User: The target is a bacterial hydrolase: MALPLAPRPTVIYVDVDDTLVRSFGSKRIPMFPMVERVRELHERGAELYCWSTGGAAYARQTATELGLADCFVAFLPKPHLLLDDVAVKDWRMREVHPSEAPSRDVEELLRRPG
The starting antibody Fv is: VH: EVQLEESGPELVKPGASVKISCKASGYSFTDYLYNWLRQKPGQGLEWIGWVFYPYTEINEKFKDKATLTADTSSSIVYMHLSSLTSDDNAVYFCTRGLGDGKGHYWGEGTLLTVSS VL: DILMTQTPLSLPVSLGDQASISCRSSQSLLDSKGNNYLEWYLQKPGQSPTLLIYKASNRYSGVPDRFSGSGSGTDFTLKISRVEAEDLGVYYCFQNYDTPFTFGAGTKLEVK

Predicted complex (target, then binder):
């Protein structure tokens, strides 16, 4: 029996609009199940990044308003151009919709692609 | 297709309470804000409040009349109306997405009749 | 509370006519990002209201292009370029700028 090396944490990117907050008229209201799920993923050791088409400052401000800023390693804009020899569709990465993520088993979300 | 299924018509006596329900689609229930409105016979629309689990807001006019709750396991929003009088005679609508331009849907309405 | 005033309250038309409905709010519905939080709804007899226009000028999915919304701040207009029988009913303007959210009193569009 070989002893496993300590696994690297699962890296998860979390969007802002329509993932952590939803707009209704002039109001921005937290998506509570996703906010709770992000806290849970952080407590379980996931390495979390928050990103937005609105930019890094917007992502940071929103996460701060939600009390989630300390859960994230960094805040990023979403890219307009990605220079990579592998297309994103070919990355070993799972995509989970925010409507499904709160109802999924948290251990399933933490599982790294093989 | 999203559908909102309201509970059926209610005929109640003055002073009673009633709980009106609005059943929504499946496991995406907590992603959406649900509004309650009323329309008295021959009159316009009044906004009562909204539920966006676990948050709610009630129009001050209705703060002593209406209480809004949600049951996420069954995907139902509820409106409890108390101390009913004939002034409460109306059709009560639930909606999803009122005011956001995304997936706007209305229930068929629940007729409430308070009779002496 | 934001008061929404619609004029006229009754609008008799012949089919094929252009119709115009005005809505005035007691305070500006325009935010710092340039969004006007004003919507238009149609309620046909015995039915629930249906959304026509959101953010003052955007047609909701499936709404015919004969419907158009315009205006900003406190003054808004809904136009129907050519009224059809299916357009008859009561039109409401609605503000979602601030709670309590409020409707206008309605404009009944009916055949002369």
């Amino acid at each position: 029996m070989a002893l496993p090396l300590a696994p690297r944490p699962t890296v998860i990117y979390v969007d802002v609009d329509d993932t952590l907050v939803r707009s209704f008229g002039s109001k921005r209201i937290p998506m509570f199940p996703m906010v709770e799920r992000v806290r849970e993923l952080h407590e379980r050791g996931a390495e979390l990044y928050c990103w937005s088409t609105g930019g890094a400052a917007y992502a940071r401000q929103t996460a701060t308003e939600l009390g989630l800023a300390d859960c994230f390693v960094a805040f990023l804009p979403k890219p307009h151009l990605l220079l990579d020899d592998v297309a994103v569709k070919d990355w070993r990465m799972r995509e989970v919709h925010p409507s499904e993520a709160p109802s999924r088993d948290v251990e399933e979300l933490l599982r790294r692609p093989g | 297709e999203v559908q909102l299924e309201e509970s059926g018509p209610e005929l109640v006596k003055p002073g009673a309470s009633v709980k009106i329900s609005c059943k929504a689609s499946g496991y995406s229930f907590t992603d959406y804000l649900y509004n309650w409105l009323r329309q008295k016979p021959g009159q316009g629309l009044e906004w009562i409040g909204w539920v966006f689990y676990p948050y709610t807001e009630i129009n001050e006019k209705f703060k002593d009349k209406a209480t809004l709750t949600a049951d996420t396991s069954s995907s139902i929003v509820y409106m409890h109306l108390s101390s009913l009088t004939s002034d409460d005679n109306a059709v009560y609508f639930c909606t999803r997405g009122l005011g956001d331009g995304k997936g706007h849907y209305w229930g068929e309405g629940t007729l409430l009749t308070v009779s002496s | 509370d934001i008061l929404m005033t619609q004029t006229p309250l009754s609008l008799p038309v012949s089919l094929g006519d252009q119709a115009s409905i005005s809505c005035r709010s007691s305070q500006s519905l325009l935010d710092s990002k340039g969004n006007n939080y004003l919507e238009w709804y149609l309620q046909k007899p015995g039915q629930s209201p249906t959304l026509l226009i959101y953010k003052a000028s955007n047609r909701y999915s499936g709404v015919p292009d004969r419907f158009s919304g315009s205006g900003s701040g406190t003054d808004f207009t809904l136009k129907i370029s050519r009224v059809e029988a299916e357009d008859l009913g009561v039109y409401y303007c609605f503000q979602n700028y601030d709670t309590p959210f409020t409707f206008g009193a309605g404009t009944k569009l009916e055949v002369k």
Where do they meet?

Model: Numbering each chain sequentially, heavy CDR-H2 covers target I29 through F32, and heavy CDR-H1 reaches target R22, F24 and S99. The light chain meets target G25, S26 and K27. All structures and binding effects here are computed, not measured. Each variant is compared with the template, the best design so far.

User: What does heavy P54G+Y55W do?

Model: The predicted effect is negative. In the template, heavy P54 rests against target F32 and heavy Y55 against target P30. The variant has no reliable pose, so loop flexibility from glycine and crowding from tryptophan are only possible causes.

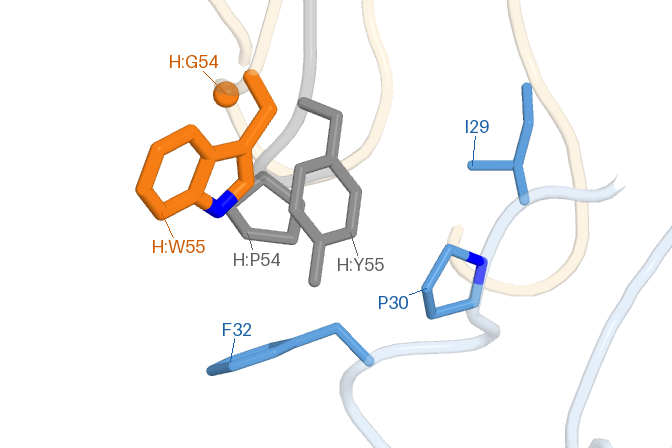
Heavy P54G+Y55W laid onto the template's pose near target I29, P30 and F32, with old side chains gray, new ones orange and target residues blue. Only one of the repeated predictions is pictured each time, with dashes for its possible hydrogen bonds; only those that persist from model to model count as bonds in the text.

User: And heavy Y53T+Y55W?

Model: The predicted effect is strongly negative, again with no dependable pose. Threonine removes a ring that lies against target F32, but the tryptophan may also contribute.

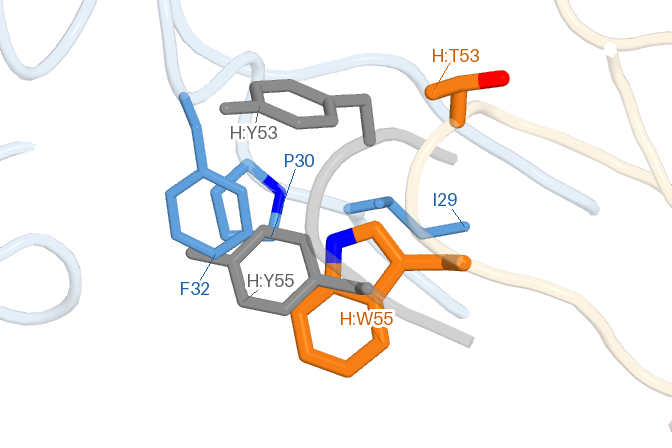
Heavy Y53T+Y55W near target I29, P30 and F32.

User: What about heavy D31L + light Y37F?

Model: This has a positive predicted effect and becomes the template. Heavy L31 keeps the backbone hydrogen bond to target R22 and the contact with target S99, while light F37 still meets target G25 and S26. These unchanged contacts don't explain the gain, though less polar side chains may be easier to bury.

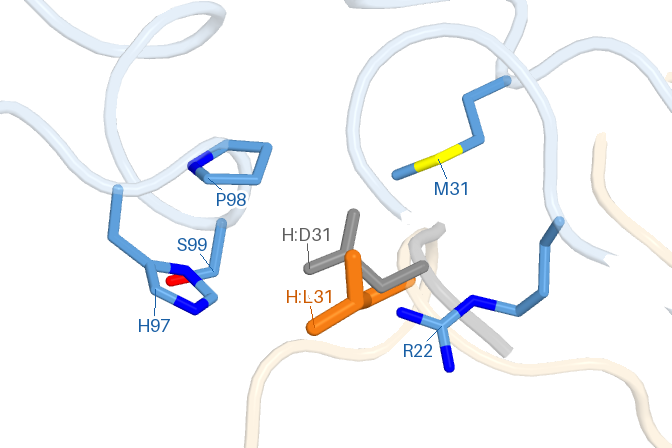
Heavy D31L near target R22, M31, H97, P98 and S99.

User: Heavy S28N + light N96Y?

Model: The predicted effect is negative. Heavy N28 adds a hydrogen bond to the backbone of target S99, while the backbone bond at light 96 shifts from target S26 to G25. That shift may mean the larger ring displaces the loop.

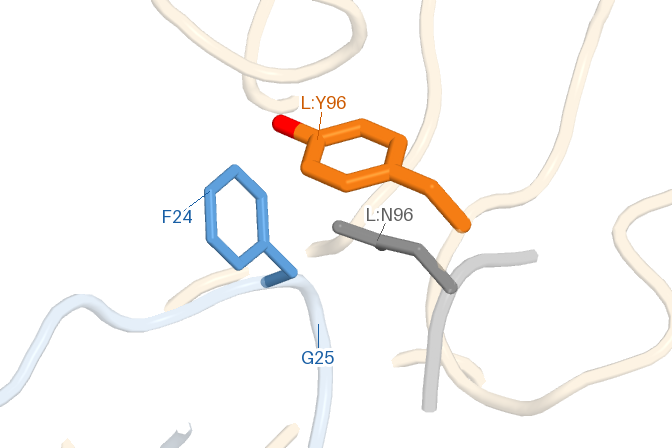
Light N96Y near target F24 and G25.

User: How does heavy Y55N + light T99L fare?

Model: Its predicted effect is negative. Heavy Y55 lies against target P30 and F32, whereas asparagine only grazes target I29 and P30, probably leaving that nonpolar patch less covered. Light L99 still meets target K27, whose salt bridge moves from heavy E57 to light D98.

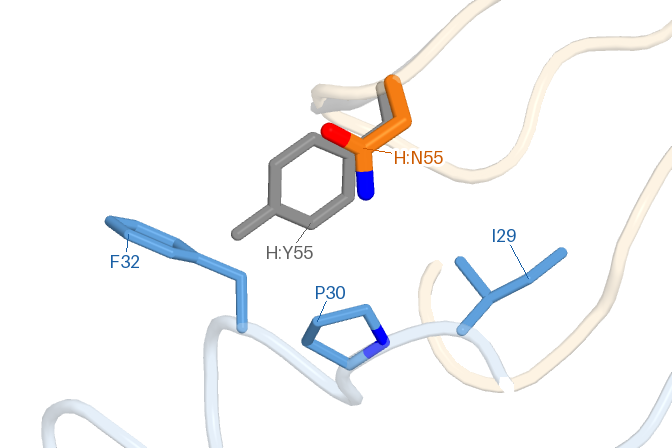
Heavy Y55N near target I29, P30 and F32.

User: And heavy S28G+L31M?

Model: The predicted effect is positive, making this the template. Heavy G28 largely gives up target S99. Heavy M31 keeps leucine's contacts and adds target M31, H97 and P98, plausibly because its long, flexible side chain fits among them. Light D98 also gains a hydrogen bond to target S26. Neither substitution is tested alone.

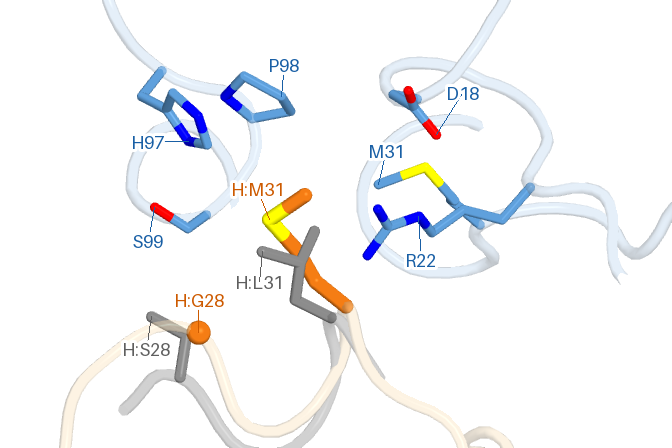
Heavy S28G+L31M near target D18, R22, M31, H97, P98 and S99.

User: What happens with heavy Y53I+P54W?

Model: A large negative effect is predicted. Heavy 53 loses target P33, and tryptophan trades proline's contact with target F32 for M31 and P33. Heavy T30 and Y55 also lose their packing, suggesting the loop sits differently.

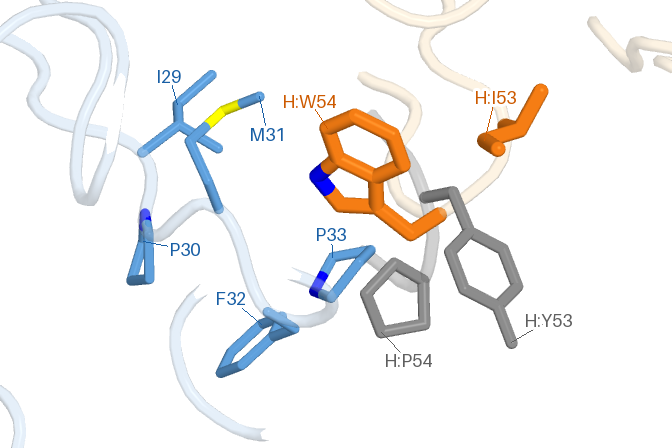
Heavy Y53I+P54W near target I29, P30, M31, F32 and P33.

User: Heavy F52Y + light T99D?

Model: The predicted effect is strongly negative, and no trustworthy pose emerges. Heavy F52 nestles among target R22, I29 and M31, where an added hydroxyl might not fit. Light T99 touches target K27, so that substitution could also matter.

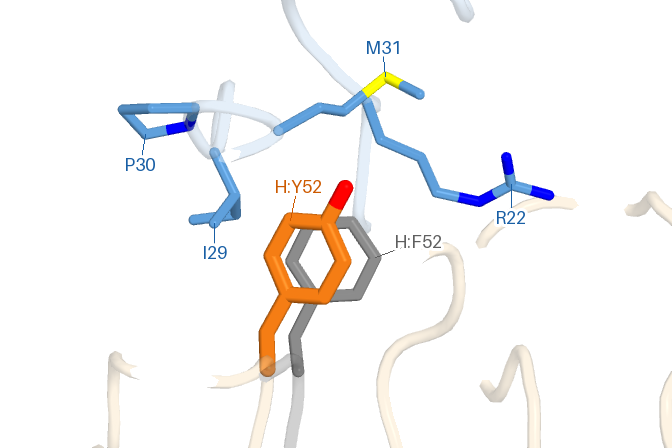
Heavy F52Y near target R22, I29, P30 and M31.

User: What about heavy L33S+Y53K?

Model: Here the predicted effect is sharply negative, with the pose uncertain. Heavy L33 meets target F24 and heavy Y53 meets target P33. Small, polar serine and charged lysine probably suit those nonpolar rings poorly.

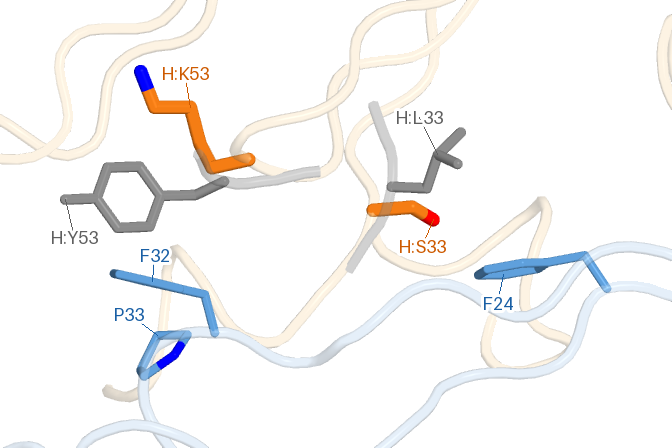
Heavy L33S+Y53K near target F24, F32 and P33.

User: And heavy G101D + light F37D?

Model: The predicted effect is about neutral, so the template stays. Heavy 101 has no stable contact either way. Light D37 only brushes target G25, which phenylalanine lies against, while heavy K102 regains a salt bridge with target D18. The ring at light 37 seems dispensable.

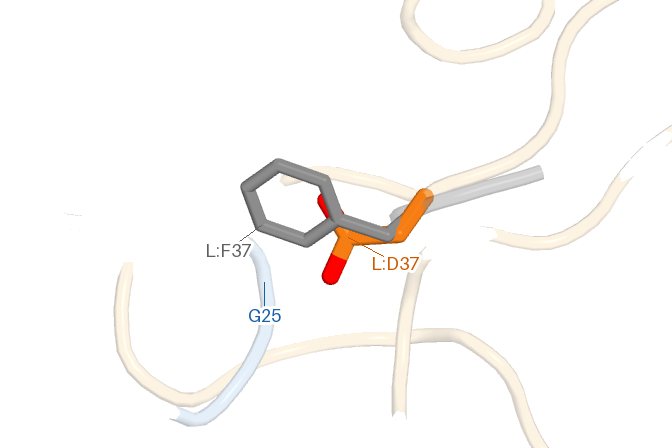
Light F37D near target G25.

User: How about heavy Y55G+L98P?

Model: This gives a large negative predicted effect. Glycine abandons tyrosine's contacts with target I29, P30 and F32, and proline scarcely reaches target R22 and F24, both of which leucine covers. Light D98 also loses its bond to target S26. Uncovering either patch could be costly.

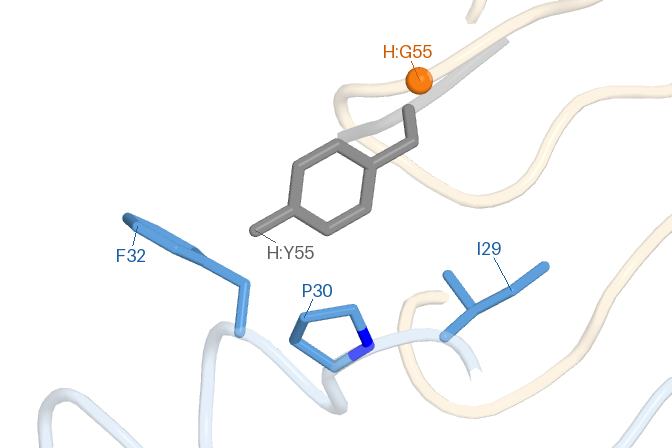
Heavy Y55G near target I29, P30 and F32.

User: Heavy Y32S+Y55F?

Model: Essentially no effect is predicted. Heavy 32 is marginal, skimming target R22 before and F24 after. Heavy F55 loses target I29 but keeps P30 and F32, suggesting the ring matters more than the hydroxyl. Contacts elsewhere shift both ways.

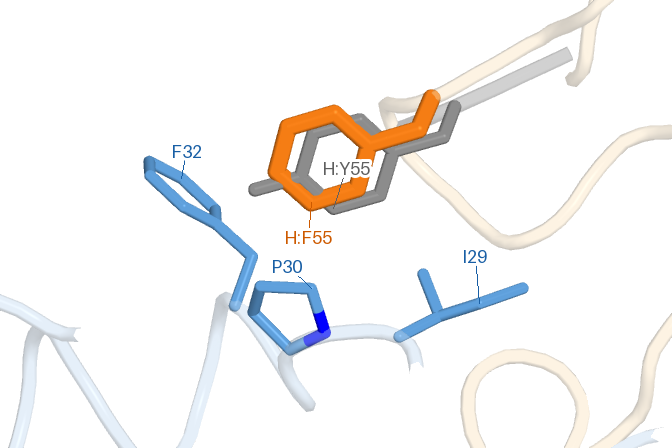
Heavy Y55F near target I29, P30 and F32.

User: What does light Y97Q+F101I do?

Model: Its predicted effect is roughly neutral. Light Q97 keeps a backbone hydrogen bond to target S26 but loses another, along with tyrosine's packing. Light I101 reaches target F24, where phenylalanine has no stable contact, perhaps offsetting those losses.

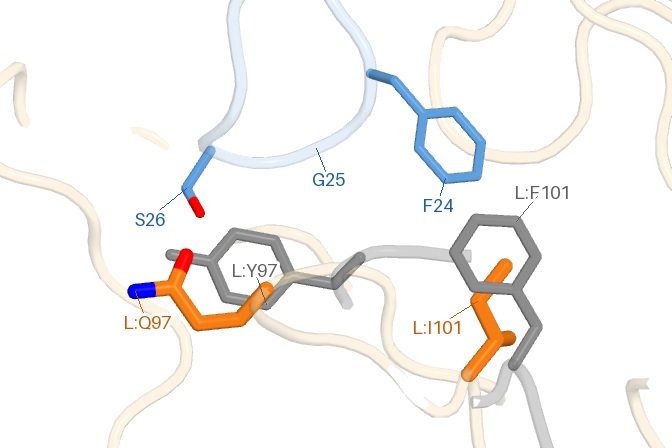
Light Y97Q+F101I near target F24, G25 and S26.

User: And light F37N+F101Y?

Model: The predicted effect is positive, and this becomes the template. Light N37 loosens the contact with target G25, and light Y101 just reaches target F24. Light K33 gains a hydrogen bond to target S23, while light T99 loses its packing on target K27. The benefit may therefore be indirect.

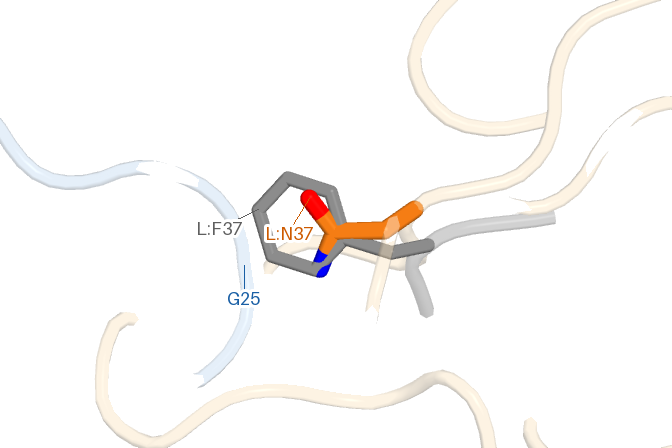
Light F37N near target G25.

User: What about heavy G28L+F52P?

Model: A strongly negative effect is predicted, with no credible pose. Heavy G28 hardly meets target S99, but heavy F52 spans target R22, F24, I29 and M31. Proline probably cannot fill that space, though leucine may also interfere.

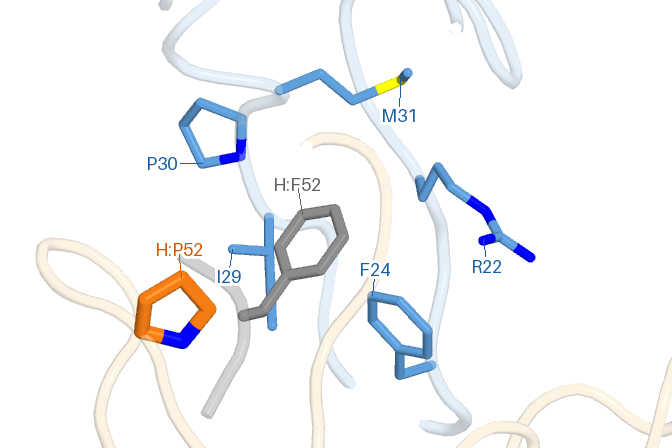
Heavy F52P laid onto the template's pose near target R22, F24, I29, P30 and M31.

User: Heavy G28N + light T99Y?

Model: The predicted effect is strongly negative. Heavy N28 hydrogen-bonds to the backbone of target S99, and light Y99 presses on target K27, both previously faint contacts. However, heavy F52, Y53 and Y55 lose target F24, P33 and I29 respectively, and light K33 nears the like-charged target R28. Added bulk at the edges may shift the whole interface.

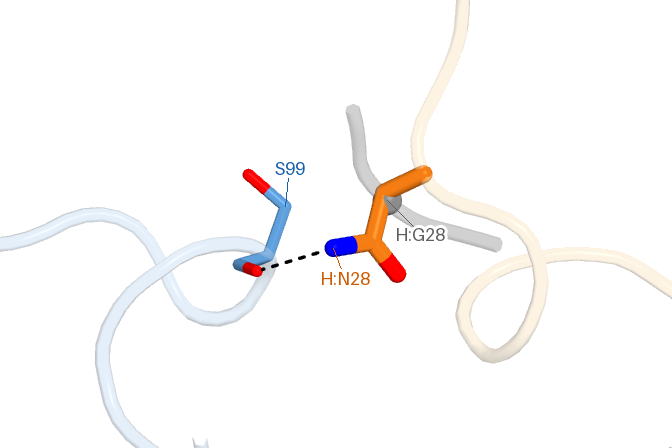
Heavy G28N near target S99.

User: Which design is best overall?

Model: The one carrying heavy S28G+D31M and light Y37N+F101Y. It has a confidently modelled interface and is predicted to bind far better than the start: VH: EVQLEESGPELVKPGASVKISCKASGYGFTMYLYNWLRQKPGQGLEWIGWVFYPYTEINEKFKDKATLTADTSSSIVYMHLSSLTSDDNAVYFCTRGLGDGKGHYWGEGTLLTVSS VL: DILMTQTPLSLPVSLGDQASISCRSSQSLLDSKGNNNLEWYLQKPGQSPTLLIYKASNRYSGVPDRFSGSGSGTDFTLKISRVEAEDLGVYYCFQNYDTPYTFGAGTKLEVK

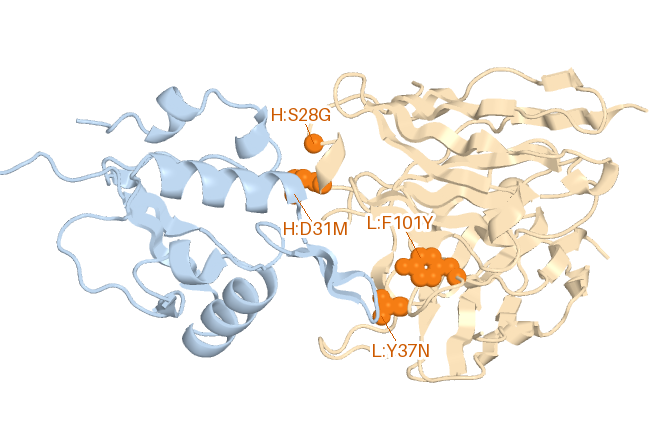
The final complex, with the target pale blue, the binder pale orange and side chains that differ from the start as orange spheres.

User: What does this target want from a binder?

Model: The predictions favor keeping heavy W50, F52, Y53, P54 and Y55 over target I29 through P33, with phenylalanine apparently tolerable at heavy 55. They favor methionine at heavy 31, reaching target M31 and H97 through S99, and leucines at heavy 33 and 98, near target F24 and R22. Hydrogen bonds to target R22, S23 and S26 and the salt bridge from heavy E57 to target K27 complete the modelled interface, while light 37 can be small and polar.

They disfavor removing the CDR-H2 rings, tryptophan at heavy 54 or 55, and larger residues at heavy 28 or light 96 and 99, even when these add contacts. Because substitutions come in pairs, each preference remains an inference.